Designing a minibinder against a DUF3347 domain-containing protein

Our target is a DUF3347 domain-containing protein from Formosa.

Target sequence: MKNVKHIINATVLGIALISVVSCKNETKEKSVETAVESSKENTVEVVQAKPKFKAANVTATFQNYIKLKDALVNTDAVAAKNGAELIANTTENSEIKALASAIASESDIAKQREQFSDLTTLLKPVLVANLSSGEIYEQHCPMALKDGANWFAVEKEINNPYYGDKMLHCGLVQETLQ

Starting binder sequence: MSLDELYAIQEEFMLMMFGAKSAEQLREHIDELKEFVRNMPDDPEFEEIREEFERGIRFQDKRLAALQ

Folding the sequences together gives this model.
Amino acid sequence: MKNVKHIINATVLGIALISVVSCKNETKEKSVETAVESSKENTVEVVQAKPKFKAANVTATFQNYIKLKDALVNTDAVAAKNGAELIANTTENSEIKALASAIASESDIAKQREQFSDLTTLLKPVLVANLSSGEIYEQHCPMALKDGANWFAVEKEINNPYYGDKMLHCGLVQETLQ
Amino acid sequence: MSLDELYAIQEEFMLMMFGAKSAEQLREHIDELKEFVRNMPDDPEFEEIREEFERGIRFQDKRLAALQ
């Protein structure tokens, strides 16, 4: 078995930016079948496809959920409080609001992560019922918390919010919501 | 061996198992991890991470069964 440290370089850099790949689809007709190794690291086709929801408050709630998730990925308890407060102020779901308010009042990153897992569970049916376009990846780390834990992301790359840098890539895409 | 090193080893095993290209390869990685955990020092400091390793093994065993 070779050196483990080497794996850390797997930062994916391949998100070629974002060309103007507009969702307008005017260029759809062209080479879609070209499949020619074409897109080199043009994984860009995926990068700007933001999910959209039937209700504007769900869209805002999900965007704020992503801010909270990213704060936990960075082990930033203050940013996590801020993201959770935004969720609490935008959701119309009283259970999600209560749990987001609890996270917004919590200073301990470990407790925030436990509450975040519960919040993710509460959020799933709201996302499933409201998603109207785009994709959301439900990701899972089997070692997180007591029995494994999930989170949602708009990217397939695993950025684990329960471990942060300690095991950033622990996880897999368990389900794709579309 | 330190706790930080154990977490790095845990992540490497998870990446190898998630990246396995066949049920046979996945089984080989699971067996390697089981042997590693069996040989871990019996140190109270490692009790929590040992439980994490064991949870990961149970998850991968279920995943392997679903591939067969």
């Amino acid at each position: 078995m070779k050196n483990v440290k080497h794996i850390i370089n797997a930062t994916v850099l391949g998100i070629a930016l974002i060309s103007v790949v507009s969702c307008k689809n005017e260029t759809k007709e062209k080479s879609v079948e070209t499949a020619v190794e074409s897109s080199k690291e043009n994984t860009v086709e995926v990068v700007q496809a933001k999910p959209k929801f039937k209700a504007a408050n769900v869209t805002a709630t999900f965007q704020n959920y992503i801010k909270l998730k990213d704060a936990l990925v960075n082990t930033d308890a203050v940013a996590a409080k801020n993201g959770a407060e935004l969720i609490a102020n935008t959701t119309e779901n009283s259970e999600i609001k209560a749990l987001a308010s609890a996270i917004a009042s919590e200073s301990d990153i470990a407790k925030q992560r436990e509450q975040f897992s519960d919040l993710t569970t509460l959020l799933k049916p709201v996302l499933v019922a409201n998603l109207s376009s785009g994709e959301i990846y439900e990701q899972h780390c089997p070692m997180a918390l007591k029995d494994g834990a999930n989170w949602f992301a708009v990217e397939k790359e695993i950025n684990n919010p329960y471990y942060g840098d300690k095991m950033l890539h622990c996880g897999l895409v368990q389900e794709t919501l579309q | 061996m330190s706790l930080d090193e154990l977490y790095a080893i845990q992540e490497e095993f998870m990446l190898m198992m998630f990246g396995a290209k066949s049920a046979e390869q996945l089984r080989e990685h699971i067996d390697e991890l089981k042997e590693f955990v069996r040989n871990m020092p019996d140190d109270p400091e490692f009790e929590e991470i040992r439980e994490e390793f064991e949870r990961g093994i149970r998850f991968q065993d279920k995943r392997l069964a679903a591939l067969q």

All the structures and outcomes that follow are computed predictions, and none is an experimental measurement.

1. We begin with Met14Phe and His29Tyr, which are predicted to strengthen binding over the starting design. In the binder's first helix, Met14 lies against the target's Pro142 and Met143. Phenylalanine keeps both and also reaches Cys170 and Gly171, so a broad ring plausibly covers these loops better. Nearby, binder Phe18 lets go of Pro142 and Gly171. Position 29, in the second helix, has no lasting contact before or after, but we cannot exclude a contribution from it. This variant becomes the reference, our best design so far.

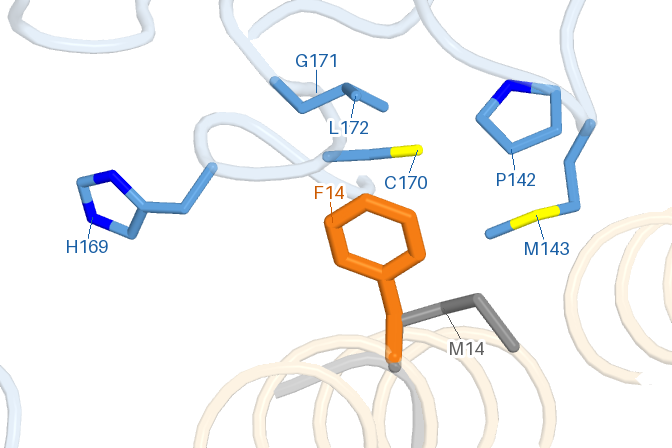
Met14Phe near target Pro142, Met143, Cys170 and Gly171, with the old binder overlaid on the new pose, the old side chain gray, the new one orange and target residues blue. Dashes in these pictures mark polar contacts in a single prediction; only those that persist from model to model count as bonds in the text.

2. With Glu12Asp and Leu15Phe, both in the first helix, predicted affinity falls sharply. In the reference, Glu12 only grazes the target's Thr11, and Leu15 only grazes its His169. The variant cannot be placed reliably, so we have no new contacts to read. Aspartate favors helices less, and phenylalanine may be too bulky here, but both explanations are guesses.

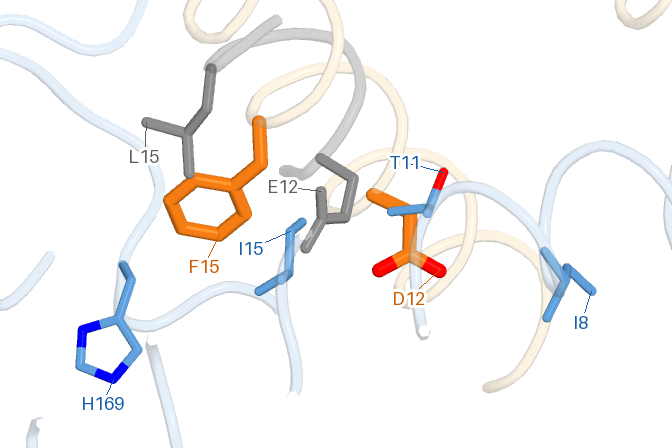
Glu12Asp and Leu15Phe, with target Ile8, Thr11, Ile15 and His169.

3. Tyr7Trp together with Tyr29Trp is predicted to be strongly deleterious. Binder Tyr7, in the first helix, rests against target Tyr163, Lys166 and Met167, while Tyr29 stays clear of the target. No dependable binding position emerges for the variant. Perhaps the larger indole fits poorly at position 7, though either tryptophan could be responsible.

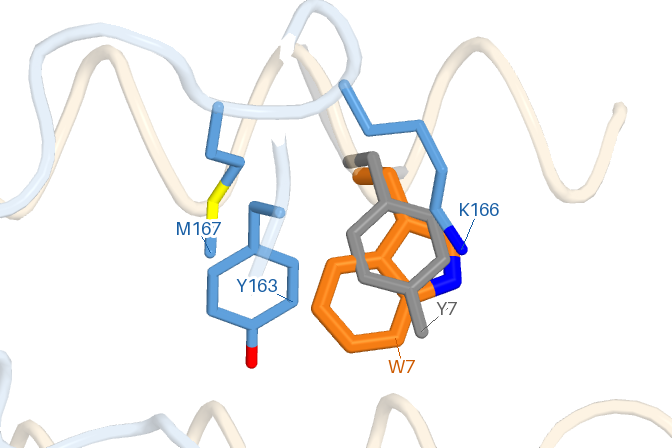
Tyr7Trp, overlaid on the reference pose, with target Tyr163, Lys166 and Met167.

4. Next come Glu32Phe and Phe59Tyr, which give a large predicted loss. Glu32, in the second helix, has no stable contact in this reference. Phe59, in the third, sits on the target's Pro142 and Leu172, a nonpolar surface where an added hydroxyl might find no partner. The variant's placement is too uncertain to check that idea.

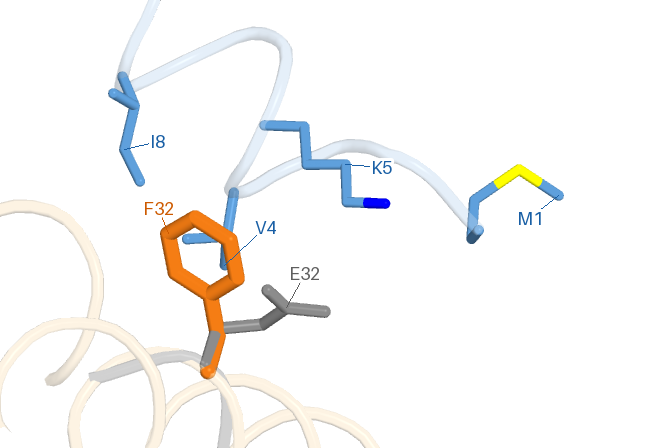
Glu32Phe, overlaid on the reference pose, with target Met1, Val4, Lys5 and Ile8.

5. Gly19Ser, on its own, is predicted to strengthen binding greatly. Neither residue at this first-helix position makes a lasting contact with the target. The binder shifts and its Phe13 leaves the target's Ile8, which does not explain the result. Replacing a flexible glycine may steady the helix, but that is an inference. Ser19 joins the reference.

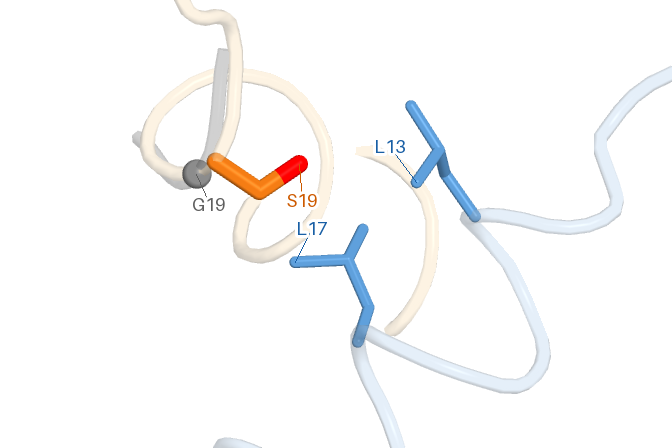
Gly19Ser, with the old binder overlaid on the new pose, near target Leu13 and Leu17.

6. The variant carrying Glu11Arg and Glu12Pro is predicted to bind far more weakly. Binder Glu11 lies against target Met167 and His169 and hydrogen-bonds to the backbone of Leu168 and His169, whereas Glu12 has no persistent contact. The new complex is too uncertain to interpret. Arginine is poorly suited to accepting hydrogen bonds, and proline disrupts helices, so either could do the damage.

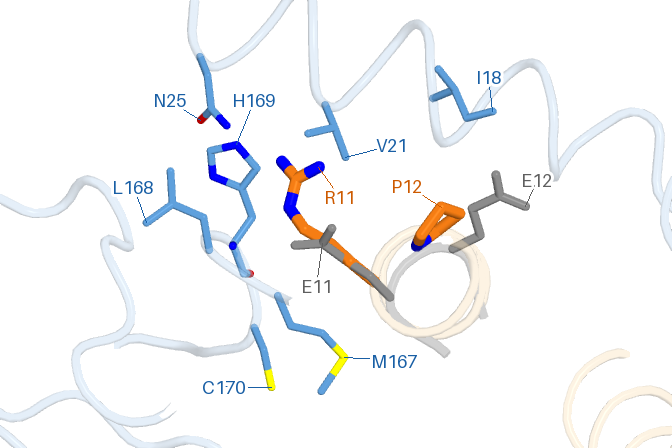
Glu11Arg and Glu12Pro, overlaid on the reference pose, with target residues including Met167, Leu168, His169 and Cys170.

7. For Glu12Leu with Met16Phe, we see a steep fall in predicted affinity. Both first-helix positions are peripheral in the reference: Glu12 holds no contact, and Met16 just brushes the target's Thr11. The more hydrophobic variant finds no convincing placement, and those sparse contacts do not tell us why.

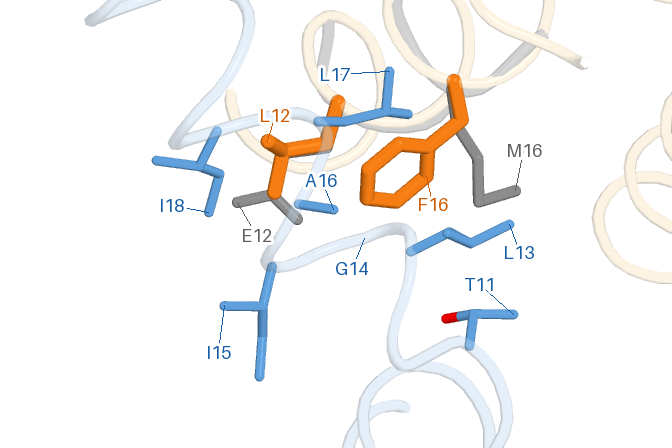
Glu12Leu and Met16Phe, overlaid on the reference pose, with target Thr11 and Leu13 through Ile18.

8. Gln10Asn and Glu52Tyr are predicted to weaken binding substantially. In the first helix, Asn10 keeps glutamine's contacts with target Met143 and Met167. In the third, Tyr52 still touches target Tyr163, but lacks glutamate's hydrogen bond to it and the contact with Met143. The binder also moves, and its Phe59 leaves Leu172. The missing hydrogen bond is a plausible cause, although asparagine, less suited to helices, may share the blame.

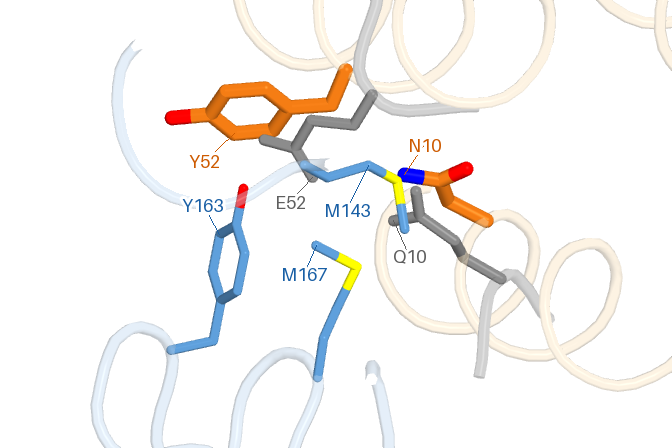
Gln10Asn and Glu52Tyr, with target Met143, Tyr163 and Met167.

9. Now take Gln10Ala and Phe18Leu, which bring a predicted gain. Alanine only skims target Met143 and Met167, where glutamine made fuller contact. Further along the first helix, Phe18 has no stable contact by this stage, and leucine lightly touches target Gly171 and Leu172. Binder Glu52 also loses Met143, so added contact is hardly the explanation. These smaller, helix-favoring residues may simply sit more comfortably. Both go into the reference.

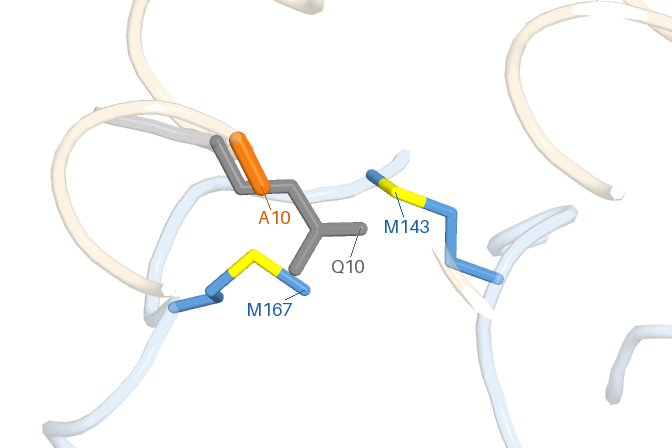
Gln10Ala, with target Met143 and Met167.

10. Predicted affinity drops a long way with Glu11Asp and Glu32Gln. Asp11 retains glutamate's contacts and even adds a hydrogen bond to target His169. Binder Glu32, however, now hydrogen-bonds to target Asn3 and lies against Asn3 and Ile7, and glutamine gives all of that up. The binder shifts, its Phe14 leaving Gly171 and its Glu52 losing close contact with Tyr163. The shorter acid may pull the helix out of place, or the lost grip at position 32 may be what matters.

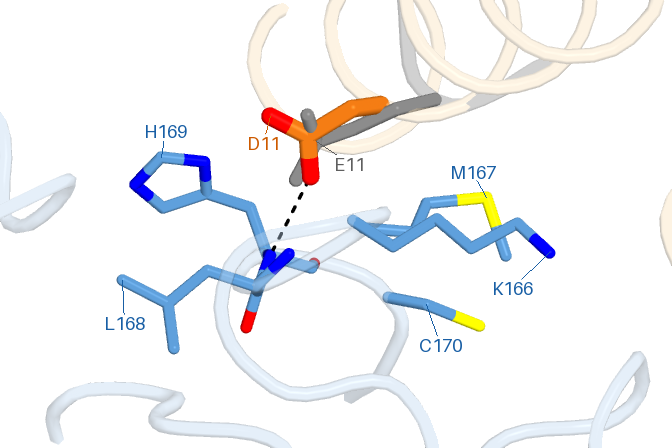
Glu11Asp, with target Lys166, Met167, Leu168, His169 and Cys170.

11. Glu11Leu paired with Glu12Val is predicted to be highly deleterious. In the reference, Glu11 bonds to the backbone of target Leu168 and His169, and Glu12 leans on target Thr11. We get no trustworthy model of the new complex. A leucine side chain cannot make those hydrogen bonds, and valine is a weak helix former, so both remain suspects.

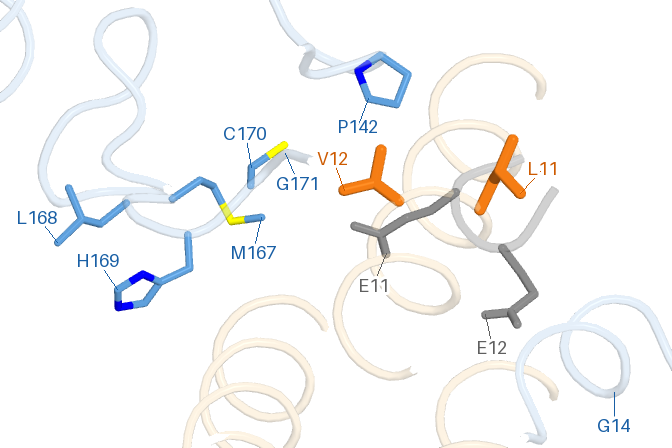
Glu11Leu and Glu12Val, with target Pro142 and Met167 through Gly171.

12. Ala8Val and Glu12Arg together are predicted to be neutral. Position 8, in the first helix, makes no lasting contact with either side chain, and Arg12 drops glutamate's contact with target Thr11. That contact therefore looks dispensable, and position 12 appears to tolerate a reversal of charge. We keep the existing reference.

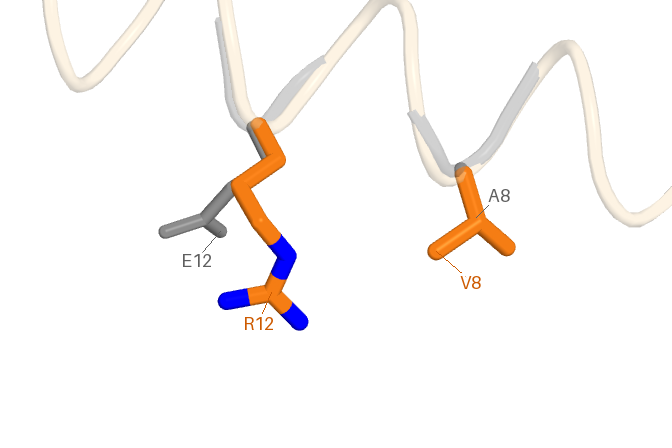
Ala8Val and Glu12Arg, with the old binder overlaid on the new pose and no target residue near enough to draw.

13. Ala10Gln and Phe14Met restore the starting residues at these positions, and the predicted loss is large. Gln10 regains fuller contact with target Met143 and Met167, while Met14 keeps Pro142 and Met143 but no longer reaches Cys170 or Gly171. As the binder shifts, its Leu15 leaves His169 and its Arg55 loses close contact with Met143. This agrees with variant 1 in favoring a ring at position 14, although neither comparison isolates it.

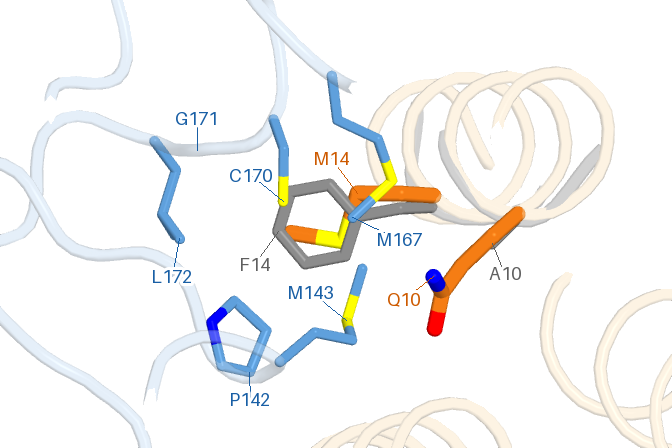
Ala10Gln and Phe14Met, with the old binder overlaid on the new pose, near target Pro142, Met143, Met167, Cys170 and Gly171.

14. Met1Pro with Asp31Glu leaves predicted affinity essentially unchanged. At the binder's N-terminus, proline brushes target Thr11, where methionine had no stable contact. Position 31, in the second helix, remains out of contact. The binder moves, bringing its Glu12 against target Ile7 and its Glu32 against Val4, but these additions seem to count for little. Neither substitution is retained.

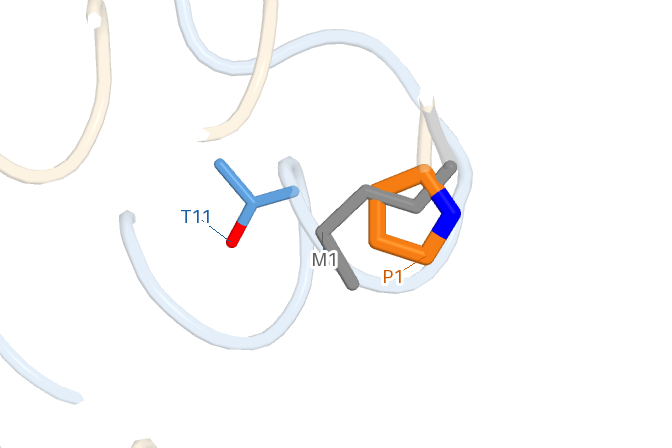
Met1Pro, with the old binder overlaid on the new pose, beside target Thr11.

15. With Glu11Gln and Glu52Asn, the binder is predicted to bind more weakly. Gln11 preserves glutamate's contacts and adds a hydrogen bond to the backbone of target Cys170. Asn52 still hydrogen-bonds to target Tyr163 but no longer lies snugly against it. Each substitution removes a negative charge, and one also shortens a side chain, so charge or reach may matter even when the hydrogen bonds survive. The reference stands.

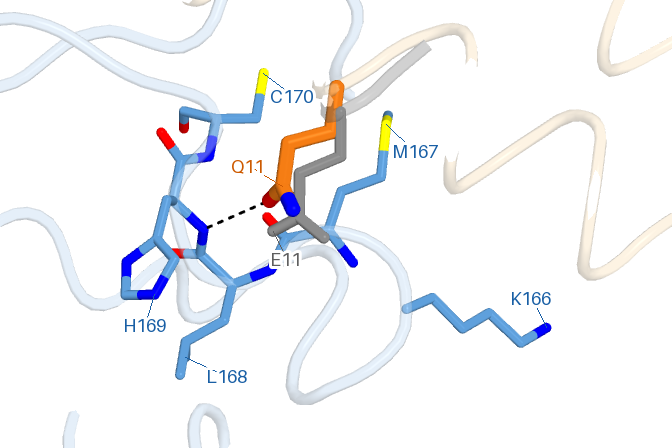
Glu11Gln, with target Lys166, Met167, Leu168, His169 and Cys170.

The best design overall is variant 9, which carries Gln10Ala, Met14Phe, Phe18Leu, Gly19Ser and His29Tyr. Its interface is modelled with confidence, and it is predicted to bind far more tightly than the starting design.

Final binder sequence: MSLDELYAIAEEFFLMMLSAKSAEQLREYIDELKEFVRNMPDDPEFEEIREEFERGIRFQDKRLAALQ

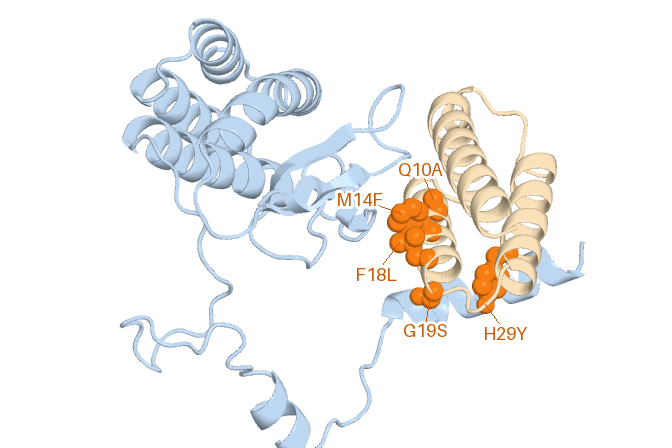
The whole final complex, with the target pale blue, the binder pale orange and side chains that differ from the start shown as orange spheres.

So what does this target want? The predictions favor phenylalanine at binder position 14, spanning target Pro142, Met143, Cys170 and Gly171. Around it, they favor keeping Tyr7 against Tyr163, Lys166 and Met167, and Phe59 against Pro142 and Leu172.

For polar contacts, they favor glutamate at binder position 11 for the Leu168 and His169 backbone, at 52 for Tyr163, and at 32 for Asn3 in the target's N-terminal helix. Binder Arg55 bonds to the backbone of Met143, Leu145 and Lys146, though its importance goes untested.

The predictions also favor alanine at binder position 10 combined with leucine at 18, and serine over glycine at 19, the only substitution tested alone. They discourage replacing the glutamates at 11, 32 and 52, enlarging the rings at 7 and 59, adding aromatic bulk at 15 or 16, and putting proline inside the first helix. Each of those warnings comes from paired substitutions, so treat it as a lead rather than a rule.